# Editing a minibinder against a Hymenobacter OmpH family protein

The starting design is a 65-residue minibinder whose two helices lie against a helical patch of an OmpH family outer membrane protein from Hymenobacter. All structures and outcomes here come from computation, and none from experiment.

Target sequence: MPFPVALLTTQAECDAALAALQRELREFTLNDEVLDLRADKSAERAQDRAKALQQAKDEVARLTPQVAAMTAGTREHRFLDRLLTQATRRVQDLSLPPAPGTKTPVDAFLQAVDGRQVAVQVPELEQAIQEVTNHRPTLAA

Starting binder: SETFVDRVGRAIDAAMERVADRLVALFGRHPGLSLETKERLERAYARLNRRLDREHQRMKEEAEA

Co-folded model of the target and the binder:
């Protein structure tokens, strides 16, 4: 459906419309880049948590044979077993979804809606700019 | 009734448990300590424990002589 460019009857009116449309397009383009940066930052946080989980798993793997080799009831066995229990708890905690800062299902849904709105608006704004640009030379200065 | 050697044994148990408490707390507050540092601290615990056990065993042997 073409835009109602006939409402613009002077080149000055076309220039004002182009300036507004180009400003709007720039804002939508920047918003799309911000959404991409938010996704990249979420991936970095997930990688940091995965690294911490692997470190805790490595600690469990290191301590497990040491505890198994110790005579039960000795001070050294109790000490190493406490360290193993602590590392095992960290594996369990890091294996759960992160509680603070976790994106809720609602937040993830709304972010997807925002992304689709940007994707629809850019082609519409580009078409409007093209139609006004084509209309402008048909008018008197 | 408790002997002097028995009192030393209980004092050793209490001291080693205090060292263990401190190391467990340290590892918990600083989970990013390097593997080398963690192993060094664990070996230090083991050395102290063995030294105190040898001292205690020596006291037991003297008391039986």
């Amino acid at each position: 459906m073409p835009f109602p460019v006939a409402l613009l009857t002077t080149q000055a009116e076309c220039d004002a419309a182009l300036a507004a449309l180009q400003r709007e397009l720039r804002e939508f383009t920047l918003n799309d880049e911000v959404l991409d940066l938010r996704a990249d930052k979420s991936a970095e946080r997930a990688q940091d948590r995965a690294k911490a989980l692997q470190q805790a798993k490595d600690e469990v793997a290191r301590l497990t044979p040491q505890v198994a080799a110790m005579t039960a009831g000795t001070r050294e066995h109790r000490f190493l077993d406490r360290l193993l229990t602590q590392a095992t708890r960290r594996v369990q905690d890091l294996s759960l979804p992160p509680a603070p800062g976790t994106k809720t299902p609602v937040d993830a849904f709304l972010q997807a809606v925002d992304g689709r709105q940007v994707a629809v608006q850019v082609p519409e704004l580009e078409q409007a700019i093209q139609e006004v640009t084509n209309h402008r030379p048909t008018l008197a200065a | 009734s408790e002997t002097f050697v028995d009192r030393v044994g209980r004092a050793i148990d209490a001291a080693m448990e205090r060292v263990a408490d401190r190391l467990v707390a340290l590892f918990g507050r600083h989970p990013g300590l390097s593997l080398e540092t963690k192993e060094r601290l664990e070996r230090a615990y083991a050395r102290l424990n063995r030294r105190l056990d040898r001292e205690h065993q020596r006291m037991k042997e003297e008391a039986e002589a």

Binder A20, L23, V24 and Y45 gather around target F79, while F27 and E42 rest on target L83. Binder D13 and D53 form salt bridges with target R75, as E17 and D21 do with target R82. The starting design is the first lead.

## F27I

Problem: Would one expect the F27I variant to bind less well than the current lead?

Solution: No, better binding is predicted. This helix 1 position packs against target L83 with either side chain. Isoleucine keeps the contact hydrophobic, but the contacts do not explain the gain. F27I is carried forward.

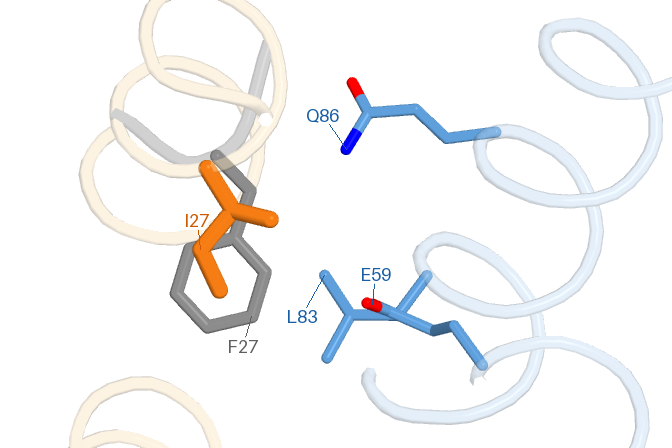
F27I near target E59, L83 and Q86, with the old side chain gray, the new one orange and target residues blue. Only one of the repeated predictions is pictured each time, with dashes for its possible hydrogen bonds; some don't hold up in repeat predictions, and the text doesn't count them.

## D21P and E42A

Problem: Is the predicted effect of D21P with E42A on affinity enhancing, neutral or detrimental?

Solution: Strongly detrimental, and the binder has no reliable placement. In the lead, D21 pairs with target R82, while E42 pairs with target R62 and touches its hydrophobic patch. Both charges go, and proline probably disrupts helix 1. Either edit could be responsible.

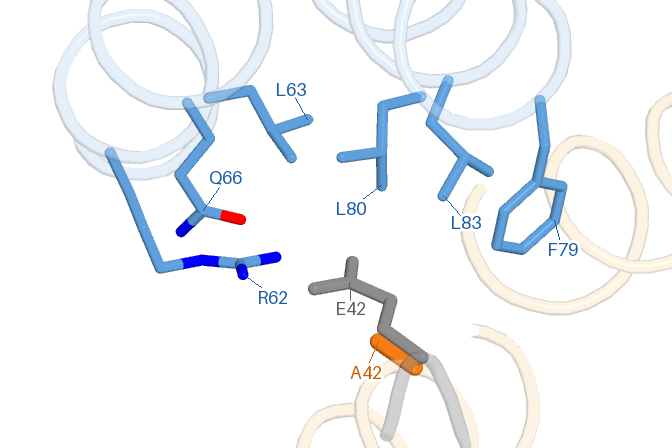
E42A overlaid on the earlier pose, near target R62, F79 and L83.

## R7W and D21Y

Problem: Can I order R7W with D21Y without worrying about losing binding?

Solution: No, predicted binding drops sharply and the pose is uncertain. Binder R7 has no stable target contact, whereas tyrosine cannot replace the salt bridge from D21 to target R82. That suggests the acid matters, though R7W may contribute.

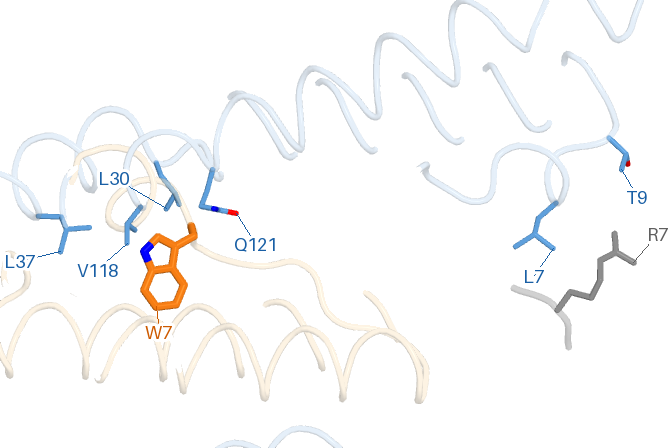
R7W overlaid on the earlier pose, near target L30, L37 and V118.

## L23H and S34E

Problem: How does L23H with S34E compare with the current lead in affinity?

Solution: It is predicted to fall far short, with no dependable pose. Binder S34, in the loop, makes no lasting contact, but L23 lies against target F79. The more polar histidine may suit that ring poorly.

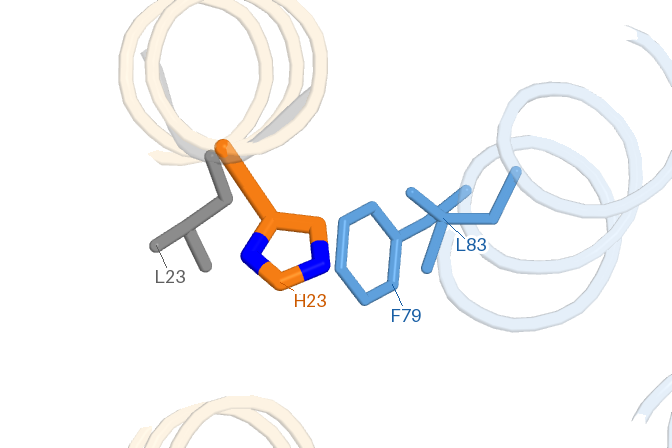
L23H overlaid on the earlier pose, near target F79 and L83.

## H30G

Problem: Is H30G an upgrade over the current lead?

Solution: No, it is a predicted downgrade. Neither loop residue holds a target contact, yet the binder shifts, separating P31 from target R90 and E42 from target L80. Glycine may loosen a loop that positions the helices.

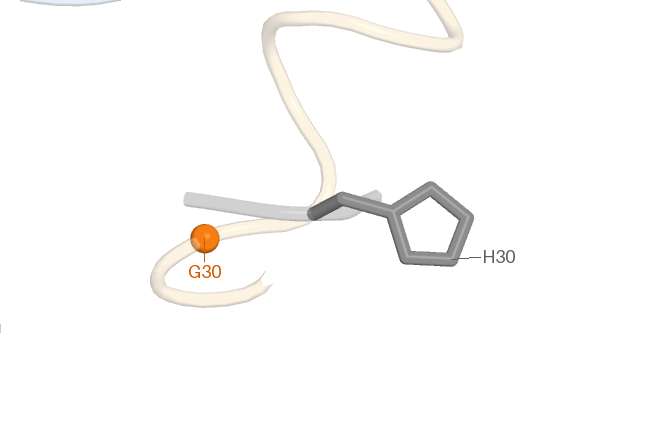
H30G, with the old binder overlaid on the new pose.

## A20M

Problem: Would one anticipate weaker binding from A20M?

Solution: No, comparable binding is predicted. Alanine in helix 1 touches target F79, and methionine also reaches target R78 and R82. Meanwhile binder Y45 loses its packing on target E76 and its hydrogen bond to the target R75 backbone, perhaps cancelling the benefit. The lead keeps A20.

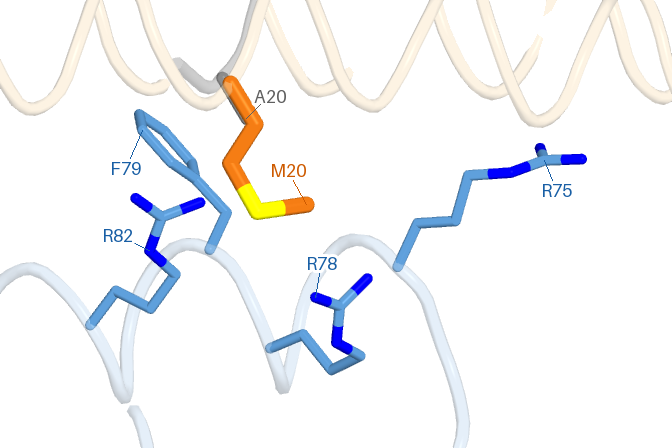
A20M among target R75, R78, F79 and R82.

## L35W and E42I

Problem: How would you classify the effect of L35W with E42I on affinity?

Solution: Enhancing, by prediction. In helix 2, tryptophan extends position 35 from target R62 to target L63 as well. Isoleucine gives up the salt bridge to target R62 but keeps the packing on target F79, L80 and L83, and removes a negative charge close to target E59.

The pose moves and binder Y45 loses its backbone-directed hydrogen bond. A better hydrophobic fit plausibly outweighs the losses, though neither edit is isolated. Both are carried forward.

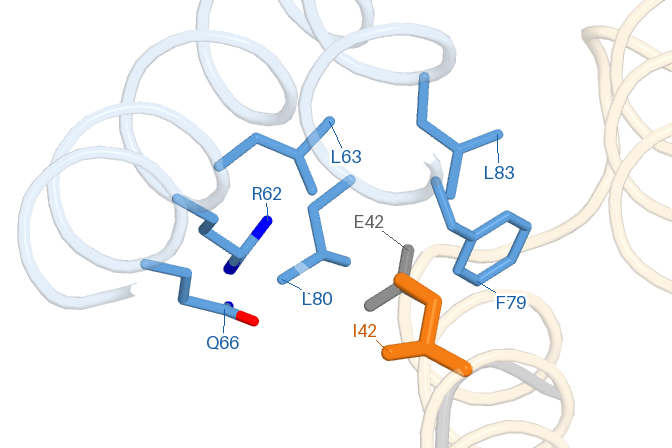
E42I near target R62, F79, L80 and L83.

## P31S and I42K

Problem: Can I order P31S with I42K and expect to keep binding?

Solution: No, binding is predicted to fall steeply. Serine still touches target R90. Lysine trades target F79 for contact with target L63 and a hydrogen bond to target Q66, and binder W35 leaves target L63 as the pose shifts. A charge among leucines is probably costly, and losing proline may relax the loop.

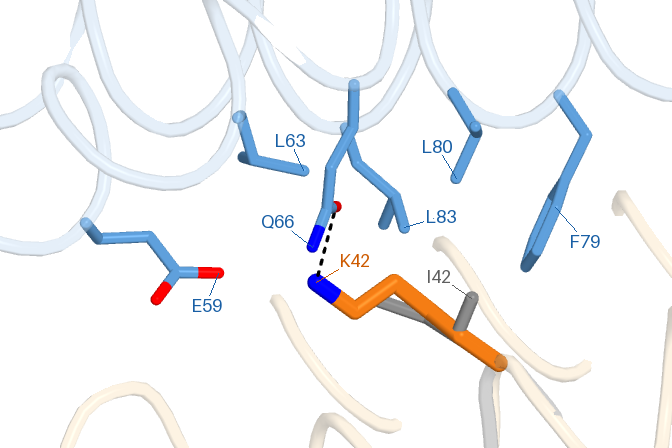
I42K near target L63, Q66, L80 and L83, with the old binder overlaid on the new pose.

## L23R and Y45H

Problem: How does the affinity of L23R with Y45H compare with the current lead's?

Solution: It is predicted to be much lower, and no convincing pose emerges. Binder L23 and Y45 flank target F79 from separate helices, with Y45 also touching target E76. A charged arginine and a smaller polar ring likely cover F79 poorly.

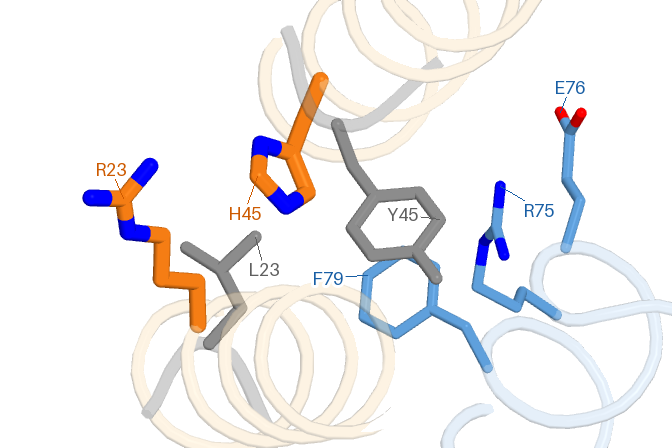
Y45H and L23R overlaid on the earlier pose, near target R75, E76 and F79.

## E17W

Problem: Does E17W upgrade the current lead?

Solution: No, it is a large predicted downgrade, without a trustworthy pose. Binder E17 pairs with target R82, and tryptophan substitutes a bulky neutral ring. This lone edit suggests that an acid suits the arginine-rich edge.

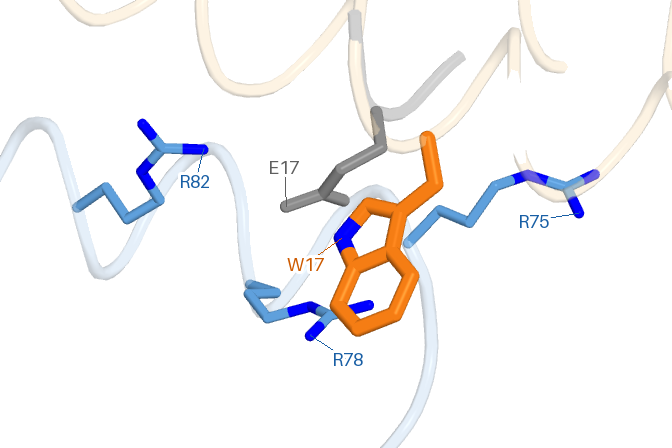
E17W overlaid on the earlier pose, near target R75, R78 and R82.

## M16Y and Y45F

Problem: Would one expect M16Y with Y45F to bind less well than the current lead?

Solution: Yes, much weaker binding is predicted. Position 16 spreads from target R75 onto target E76 and F79. Position 45 keeps target F79 but loses target E76, and binder I42 leaves target L80. The new tyrosine may crowd the site, or the missing hydroxyl may matter.

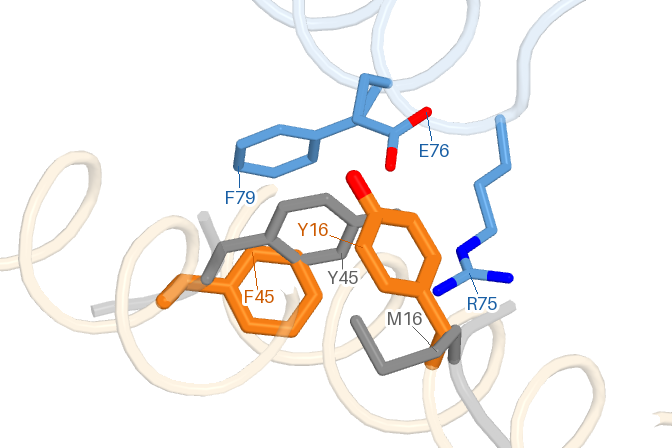
M16Y and Y45F near target R75, E76 and F79.

## I27F, T37H and L52M

Problem: Are I27F, T37H and L52M together enhancing, neutral or detrimental?

Solution: They are predicted to enhance binding. The restored phenylalanine packs on target L83 just as isoleucine does, and the pose shifts. Binder positions 37 and 52, in helix 2, have no persistent target contact before or after, so the contacts leave the gain unexplained. The preference at 27 may depend on the surrounding sequence. All three are carried forward.

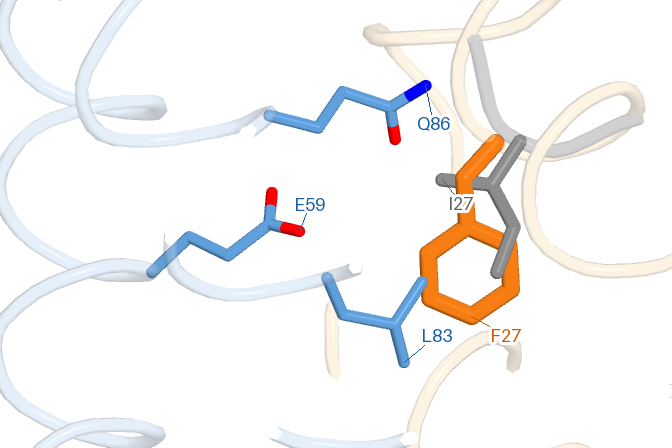
I27F near target E59, L83 and Q86.

## E17L, V24E and Y45K

Problem: Is it safe for binding to order E17L, V24E and Y45K together?

Solution: No, a major loss is predicted, and the binder cannot be placed with confidence. Leucine removes the acid that pairs with target R78 and R82. The other edits put charges where V24 and Y45 pack against target F79. Any of them could contribute.

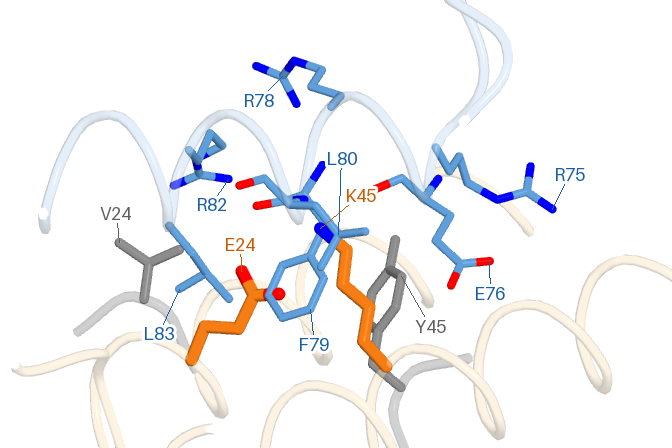
V24E and Y45K overlaid on the earlier pose, near target E76, F79, R82 and L83.

## L23H and A46G

Problem: Where does L23H with A46G stand against the current lead in affinity?

Solution: It is predicted to fall short. The pose shifts, though histidine still meets target F79 and position 46 still grazes target E76. Histidine's polarity may again be a poor match, while glycine may destabilize helix 2.

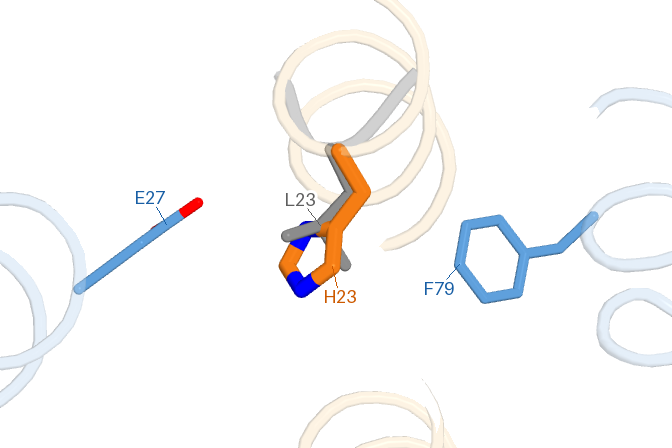
L23H near target E27 and F79, with the old binder overlaid on the new pose.

## D53P

Problem: Is D53P a step up from the current lead?

Solution: No, it is a predicted step down. The salt bridge to target R75 becomes a glancing touch. In the shifted pose, binder N49 packs against that arginine and Y45 leaves target E76. Both the lost charge and proline's strain on helix 2 are plausible causes.

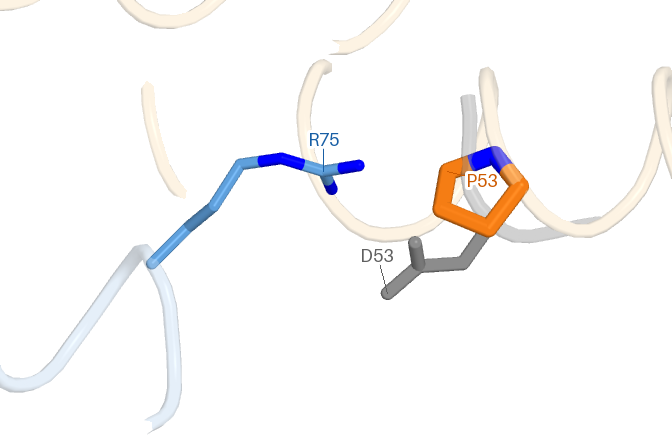
D53P beside target R75.

## P31N and Y45V

Problem: Would one anticipate weaker binding from P31N with Y45V?

Solution: Yes, far weaker binding is predicted, in a different pose. Asparagine loses proline's contact with target R90, and valine keeps target F79 but not target E76. The pair may undermine both the loop and the central packing.

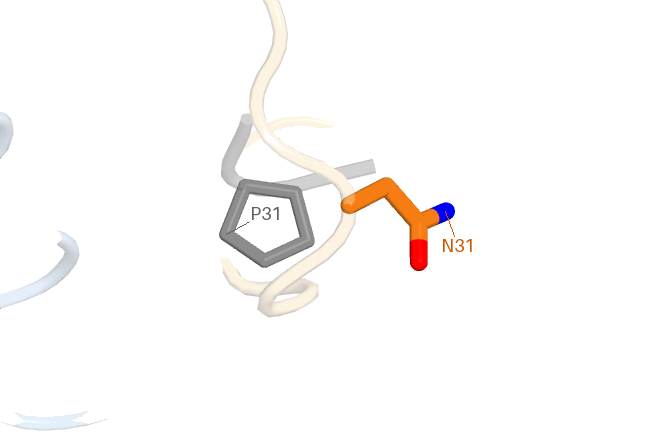
P31N, with the old binder overlaid on the new pose.

## V24R

Problem: How would you classify the effect of V24R on affinity?

Solution: Strongly detrimental, by prediction. Arginine retains contact with target R82 and L83 and the backbone hydrogen bond to target Q86, but loses target F79 as the binder shifts. A long positive side chain probably fits badly in a hydrophobic spot beside another arginine.

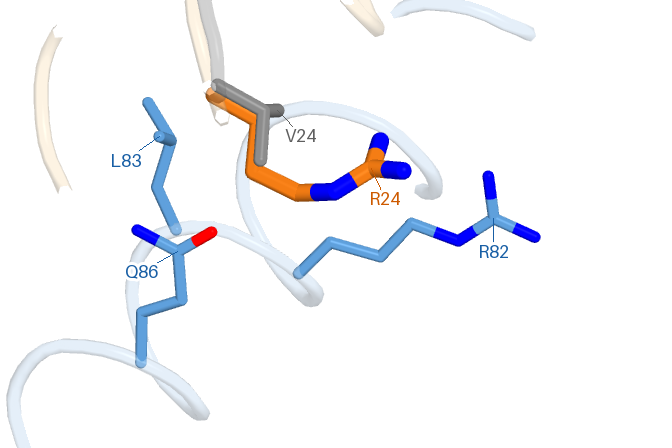
V24R near target R82, L83 and Q86, with the old binder overlaid on the new pose.

## A20Y, P31W and I42M

Problem: Can I order A20Y, P31W and I42M together without risking binding?

Solution: No, predicted binding falls heavily. Tyrosine adds target R82 to its F79 contact. Tryptophan reaches beyond target R90 to Q86 and A87, with a backbone hydrogen bond to target Q55. Methionine swaps target L80 for F79.

However, the pose shifts, binder E17 loses its salt bridge to target R82, and Y45 leaves target E76. The added bulk may displace more useful contacts than it creates.

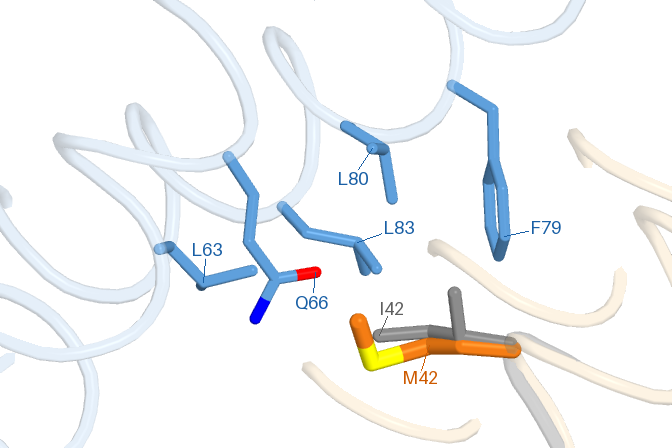
I42M near target F79, L80 and L83, with the old binder overlaid on the new pose.

## What this target wants from a binder

The best design overall carries L35W, T37H, E42I and L52M, with position 27 back to phenylalanine. It is predicted to bind far better than the start, with a confidently modelled interface.

Final binder: SETFVDRVGRAIDAAMERVADRLVALFGRHPGLSWEHKERLIRAYARLNRRMDREHQRMKEEAEA

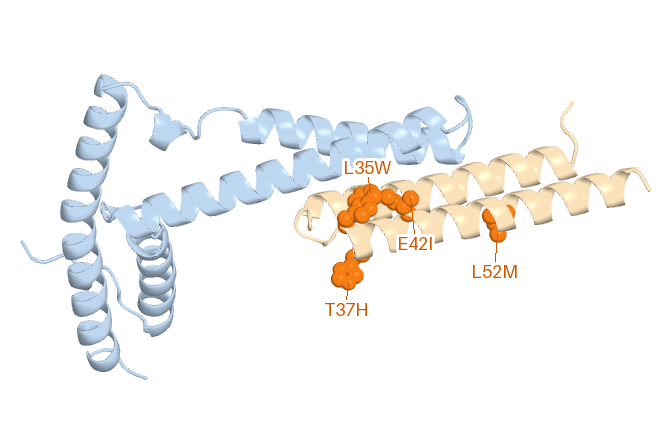
The final complex, with the target pale blue, the binder pale orange and side chains that differ from the start as orange spheres.

The predictions favor a hydrophobic center over target F79, L80 and L83, supplied by binder A20, L23, V24, I42, Y45 and phenylalanine or isoleucine at 27. W35 extends it toward target L63. Every variant replacing Y45 fares much worse, although each also carries other edits.

Around that center, the predictions favor acids facing the target's arginines: binder E17 and D21 toward target R82, and D13 and D53 toward target R75. Binder K38 pairs with target E59, and the preferred loop retains H30 and P31.

They disfavor charges in the hydrophobic center, loss of the acids at 17, 21 or 53, proline within the helices and glycine at 30. Larger side chains that reach more of the target bring no assured gain, and may cost contacts already in place.